# Minibinder mutations against an aminoglycoside phosphotransferase

The target is aminoglycoside phosphotransferase from *Gongylonema pulchrum*.

Target sequence: MLKDPWKENYVATLILESGKNCTDAHLTVGAYGDEDIHFLLDFDMAYLGADEALYEKYRKDIRRESAHLNDDDYRQQRLKVLTLFMQIPNIYATKQLRERFEAQARQNIAKEITELSK

Starting binder: SSPFFDDEEDDRRFLGLLAYIFRLLKDNGIDLEEAIDIFLAVSDLLIQKSIRTRERFHREVARHVYRNEGRSLREQARRLARFVKRLLRKYSQ

The two are predicted to dock like this:
Amino acid sequence: MLKDPWKENYVATLILESGKNCTDAHLTVGAYGDEDIHFLLDFDMAYLGADEALYEKYRKDIRRESAHLNDDDYRQQRLKVLTLFMQIPNIYATKQLRERFEAQARQNIAKEITELSK
Amino acid sequence: SSPFFDDEEDDRRFLGLLAYIFRLLKDNGIDLEEAIDIFLAVSDLLIQKSIRTRERFHREVARHVYRNEGRSLREQARRLARFVKRLLRKYSQ
Repeated sequence: MLKDPWKENYVATLILESGKNCTDAHLTVGAYGDEDIHFLLDFDMAYLGADEALYEKYRKDIRRESAHLNDDDYRQQRLKVLTLFMQIPNIYATKQLRERFEAQARQNIAKEITELSK
Repeated sequence: SSPFFDDEEDDRRFLGLLAYIFRLLKDNGIDLEEAIDIFLAVSDLLIQKSIRTRERFHREVARHVYRNEGRSLREQARRLARFVKRLLRKYSQ
């Protein structure tokens, strides 16, 4: 069991697999949320939308924190999480964070999926 | 709240503190864009640092909130924004 990769897996699981933390703003094309919970969810996902260089640094930090996983287990787990993000209509719930981060996040995720799949 | 705690419940308490802090800032005189920038900086710090550092950061913020409960909400928000910015500098390289 992975006790330290909680940020990536936990947040992704909350959005995609648990209705309790997946909001209408994430699941409906063109919808936004403006409640405190929407901002807090977006803050947890902000790193996905970092510029390319900073995203690569975060990827290395995340791999290092999952050092207990061998490369195959890490790849499979990471691909599962990233693929789930690409399946939802909106990674970010709020207008402010979606405008800032959504396009870059999808680019970062798509690139990482490609690299992990080779 | 109430009946028992596990890892999932501890995560909810941490998220609850962050939600309370964001609301306190936003509703009591801190500009929305400033509150967003503070929380983006917090998120960036927490992803770069170990879980032990995250827990320590959480405890420092919670202690500050407790110490200042007797002040007006506006003063609590102003002091908290300054305190969090100071912590962010402390934990930066």

All structures and outcomes here are computed predictions, with nothing measured in a laboratory.

## L18A+F22Y

How does L18A+F22Y compare with the starting binder, the first template?

Prediction: It comes out far behind, with no reliable placement on the target. In the template's helix 1, F22 lies against target F39 and F43, while binder L18 has no stable partner. An added hydroxyl may suit that nonpolar patch poorly, or alanine may loosen the binder's fold; the effects are not separated.

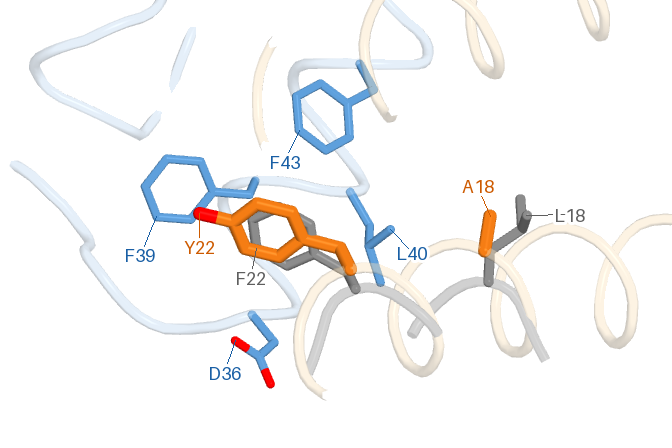
L18A+F22Y laid onto the earlier pose near target F39, L40 and F43, with old side chains gray, new ones orange and target residues blue. Dashes in these pictures mark polar contacts in a single prediction; the description keeps to bonds found in a majority of the models.

## I36K

What does I36K do in helix 2?

Prediction: The calculation strongly disfavors it and finds no dependable pose. Binder I36 meets target F39, F43 and Q96, so lysine probably forces a charge into largely hydrophobic surroundings. The template stands.

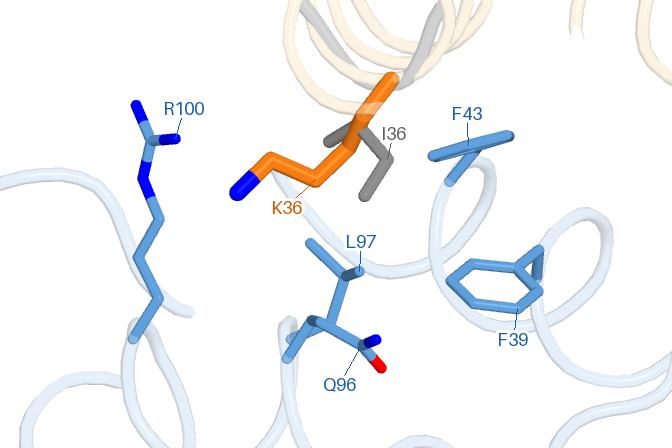
I36K laid onto the earlier pose, beside target F39, F43 and Q96.

## F39M

How does the binder fare with F39M in helix 2?

Prediction: It comes out far ahead and becomes the template. Methionine touches target F43 as phenylalanine does, but the pose shifts: binder R12, L17 and A19 now reach target L16, W6 and L40, respectively. A slimmer, flexible side chain may let helix 1 settle closer.

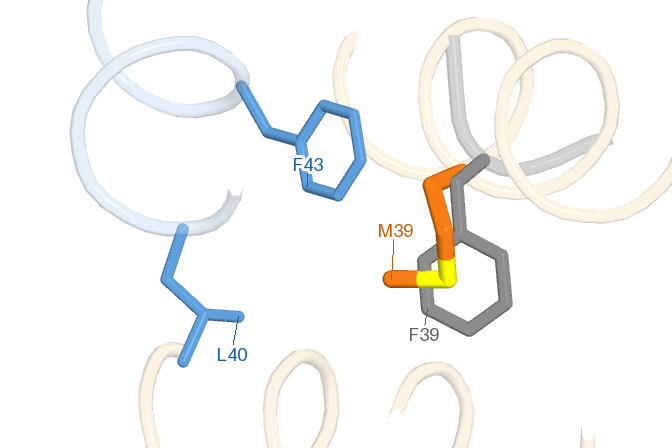
F39M with target L40 and F43.

## F4N+D11Y

What follows from F4N in the N-terminal loop and D11Y in helix 1?

Prediction: The pair is favored and carried forward. Where binder D11 only grazes target L16, tyrosine rests against L16 and D44 and hydrogen-bonds to the latter, plausibly using both ring and hydroxyl. Binder position 4 goes from no steady contact to brushing target D61 and E65. This candidate alone cannot divide the credit.

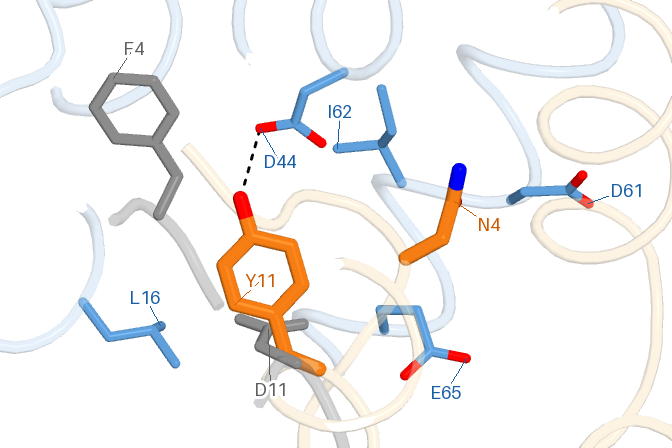
F4N+D11Y near target L16, D44, D61 and E65, with the old binder laid onto the new pose.

## Y11H+H58Y

What happens with Y11H in helix 1 and H58Y in helix 3?

Prediction: The candidate scores about level and is not adopted. Binder H11 retains the contact with target L16 and the hydrogen bond to target D44. Binder Y58 stays against target W6 but lacks histidine's hydrogen bond. Each ring appears to cover much of its predecessor's role.

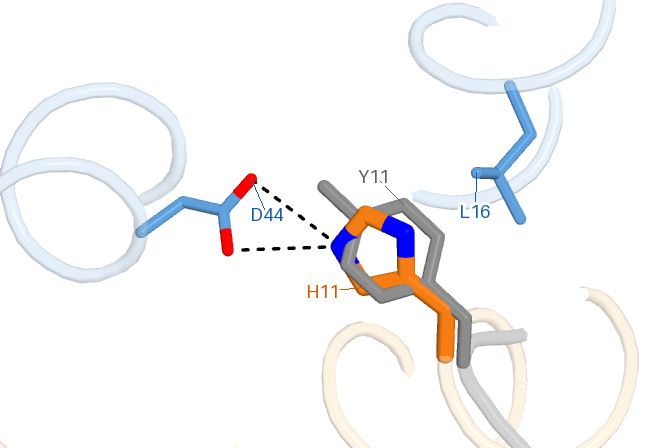
Y11H with target L16 and D44.

## N4F

Does restoring the loop's phenylalanine with N4F matter?

Prediction: It is predicted to stabilize the complex and joins the template. Asparagine hardly reaches the target, whereas the ring now nestles among target Y47, Y58, D61 and I62, probably burying nonpolar surface. With F4N undone, the earlier gain can be attributed to D11Y.

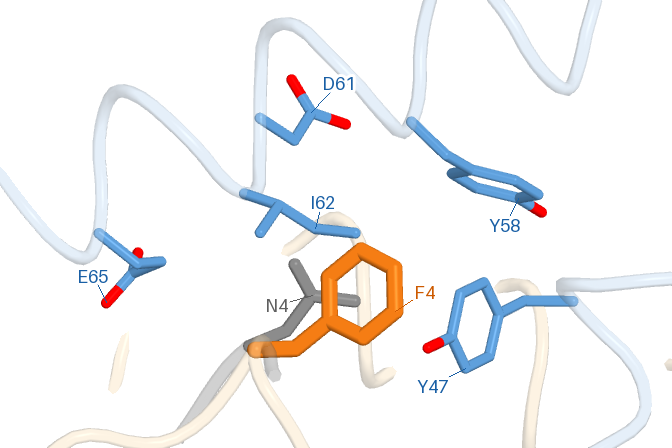
N4F among target Y47, Y58, D61 and I62.

## P3A

What is the effect of P3A, next door in the loop?

Prediction: Little changes, and the template keeps P3. Proline touches target Y47 and I62, and alanine only I62. New contacts from binder S1 to target D44 and Y47 may compensate.

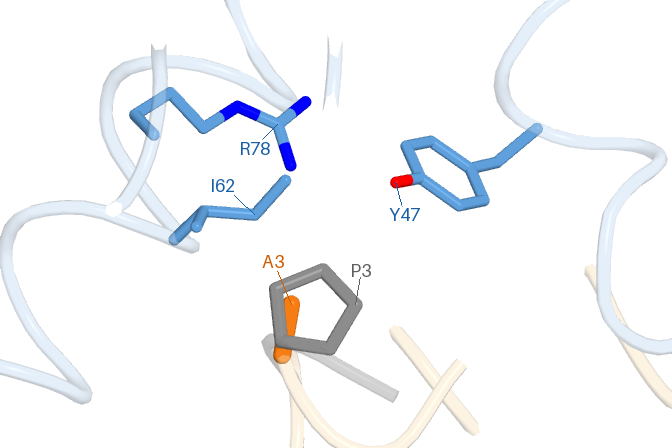
P3A with target Y47, I62 and R78.

## G16A

How does helix 1 respond to G16A?

Prediction: The calculation has no clear preference, so G16 stays. Glycine skims target W6, N9 and A12, while alanine sits against W6. Alanine generally suits helices, but losing the contact between binder R12 and target K7 may offset any benefit.

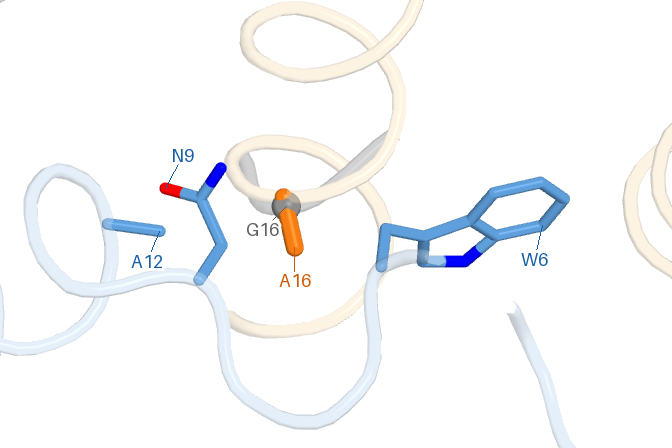
G16A near target W6, N9 and A12.

## F4N+Y20L

Where does F4N rank when paired with Y20L in helix 1?

Prediction: The pair is far inferior by the score and is dropped. Asparagine gives up the loop's packing around target Y47, Y58 and I62, and leucine loses tyrosine's contacts with target P5 and W6. The gap exceeds that seen for position 4 alone, suggesting that binder Y20 also contributes.

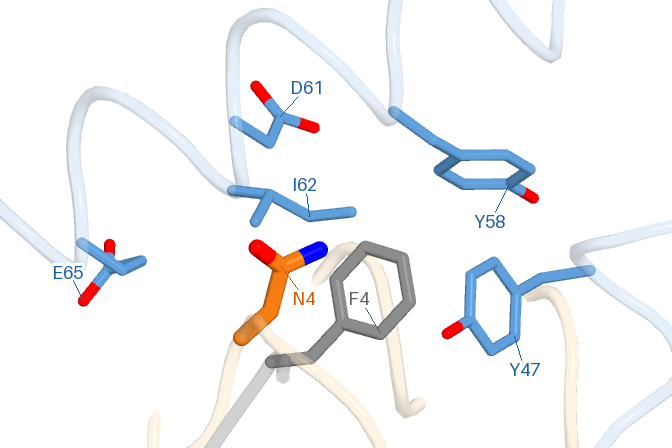
F4N beside target Y47, Y58, D61 and I62.

## S43L+A62V

What comes of S43L in helix 2 with A62V in helix 3?

Prediction: This candidate falls behind the template. Leucine touches target F43 but cannot make serine's hydrogen bond to its backbone. Valine meets target L2 and P5 in place of W6, and binder R12 and R13 lose their links to target K7 and D4. The added bulk may cost more in polar contacts than it returns.

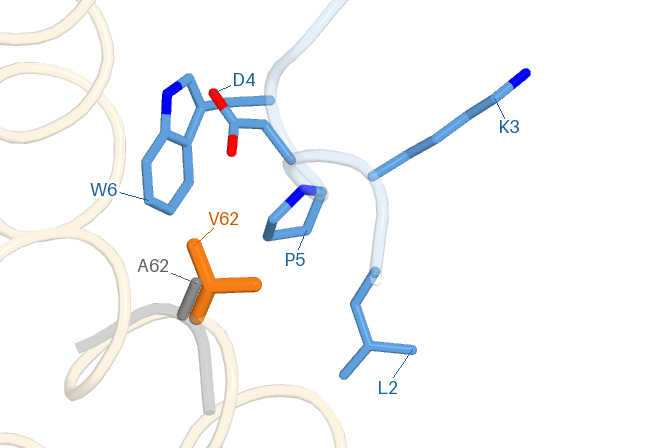
A62V with target L2, P5 and W6.

## L18F+L40K

How do L18F in helix 1 and L40K in helix 2 perform together?

Prediction: They are predicted to destabilize the complex greatly and are discarded. Binder position 18 switches from target L40 to F43. Binder L40 fits among target F43, L97, R100 and F101, of which lysine keeps only F101. A positive charge in a greasy site beside arginine is a plausible cause, though neither mutation is isolated.

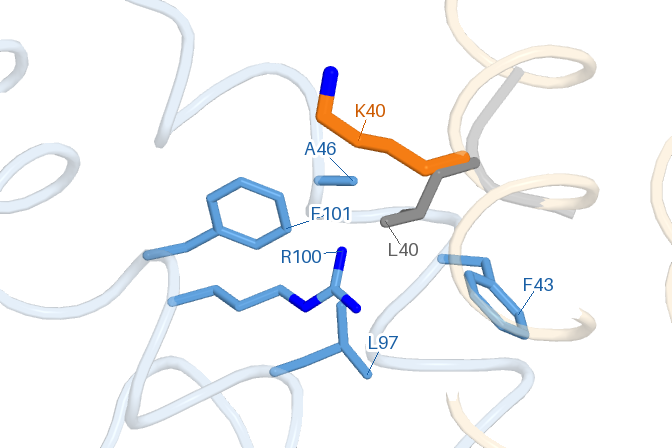
L40K among target F43, L97, R100 and F101.

## L15F+A19E

What if helix 1 carries L15F+A19E?

Prediction: The result is roughly a tie, leaving the template unchanged. Phenylalanine keeps leucine's contacts with target A12, L16, L40 and D44 but loses I15. Glutamate, like alanine, touches target L40, and also reaches N9. This face seems to have room for larger residues, although binder R12 and R13 let go of target K7 and D4.

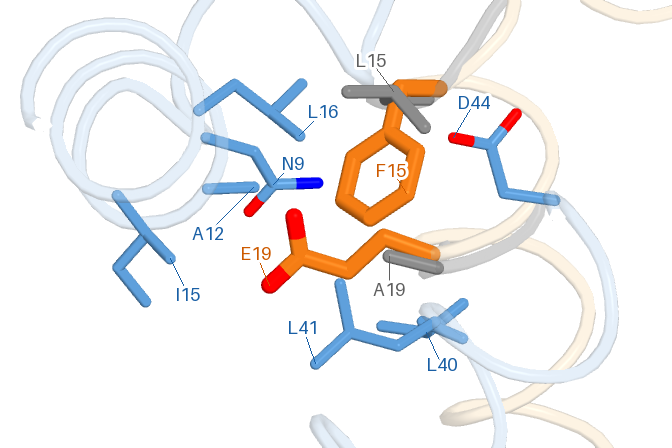
L15F+A19E near target N9, A12, I15, L16 and L40.

## F4L

How does F4L compare with the aromatic original?

Prediction: It scores about the same, and F4 is retained. Leucine holds target Y47 and I62 while losing Y58 and D61. Given asparagine's poorer showing, hydrophobic character seems to matter more here than a ring.

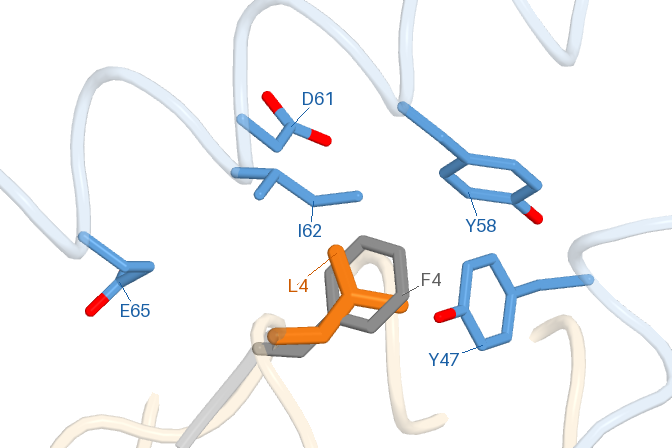
F4L with target Y47, Y58, D61 and I62.

## F22Y+L40V

What does F22Y do alongside L40V?

Prediction: The pair is essentially neutral and is not kept. Tyrosine preserves the contacts with target F39 and F43, while valine retains only target F101 from leucine's site. Tyrosine is therefore tolerated here, hinting that the L18A+F22Y result reflects L18A or the earlier pose. Valine loses the same contacts as lysine, so charge or L18F may explain that candidate's fall.

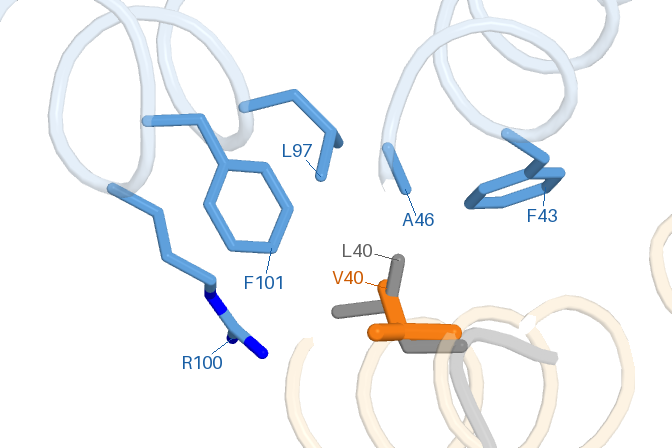
L40V near target F43, L97, R100 and F101.

## D44S+Y66R

Where do D44S in helix 2 and Y66R in helix 3 leave the binder?

Prediction: It is about even with the template, which stays. Serine preserves aspartate's hydrogen bond to target Y58. Arginine keeps target L2 but loses tyrosine's contacts with K3 and P5, including a backbone hydrogen bond. The contacts do not explain why this costs so little.

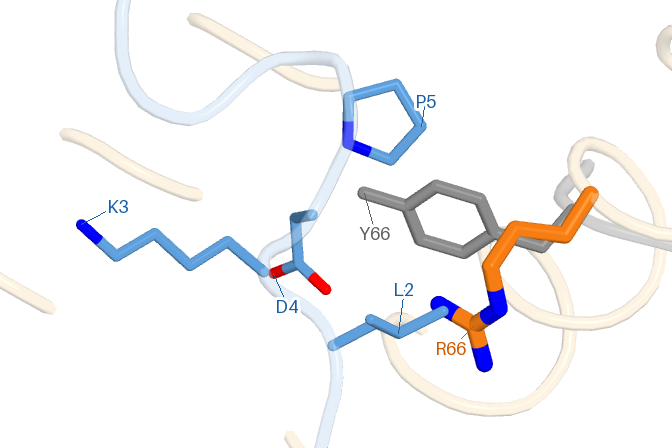
Y66R with target L2, K3 and P5.

## F22P

What is the consequence of F22P?

Prediction: It is heavily disfavored and set aside, with no trustworthy pose. Proline removes the aromatic ring that covers target F39 and F43. Lacking a backbone amide hydrogen, it probably also disrupts helix 1.

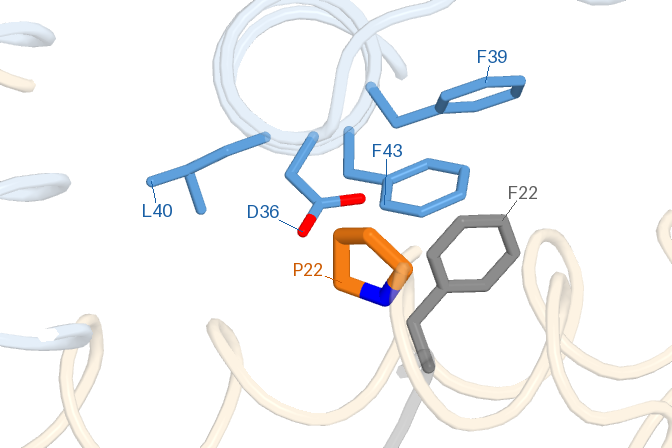
F22P near target D36, F39, L40 and F43.

## R63F

Does R63F in helix 3 alter the ranking?

Prediction: The score hardly moves, and R63 remains. Both side chains lean on target L2, suggesting that arginine's aliphatic stem serves as well as a ring.

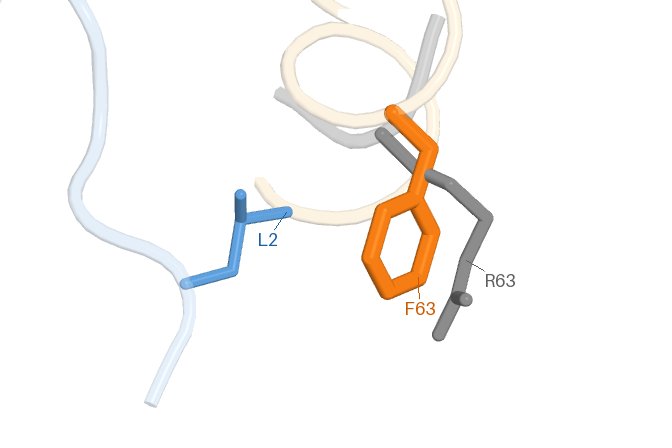
R63F beside target L2.

## A19I

How does A19I in helix 1 turn out?

Prediction: It is on a par with the template and is not adopted. Isoleucine adds target V11, L14 and D36 to alanine's contact with L40. However, binder Y11 loses target L16 and binder R12 loses target K7, so gains and losses may cancel.

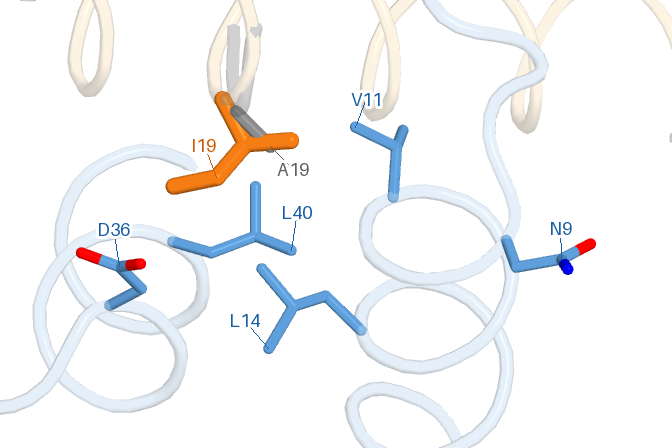
A19I among target V11, L14, D36 and L40.

## The resulting design

The best design carries D11Y+F39M and comes out far ahead of the start in the prediction, with a confidently modelled interface.

Final binder: SSPFFDDEEDYRRFLGLLAYIFRLLKDNGIDLEEAIDIMLAVSDLLIQKSIRTRERFHREVARHVYRNEGRSLREQARRLARFVKRLLRKYSQ

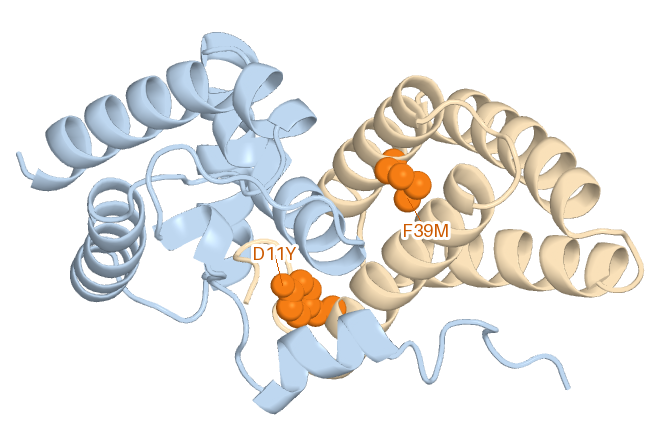
The whole final complex, with the target pale blue, the binder pale orange and side chains that differ from the start as orange spheres.

## What the target wants from a binder

The predictions favor a hydrophobic center over target F39, L40 and F43. On the binder, this means flexible methionine at 39, an aromatic ring at 22, and aliphatic residues at 36 and 40.

Around that center, they favor a hydrogen-bonding ring at binder position 11, facing target L16 and D44, and phenylalanine or leucine at position 4, facing target Y47 and I62. Binder Y20 and S43 also look worth keeping, though the evidence comes from paired mutations. Modelled salt bridges join binder R23 and K26 to target D36, and binder E33 and D37 to target R100, but no candidate mutates them.

The calculations disfavor lysine in the hydrophobic center, proline at binder position 22 and asparagine at 4. Extra bulk at 15, 16, 19 or 63 brings no predicted advantage, and new contacts often come with losses elsewhere.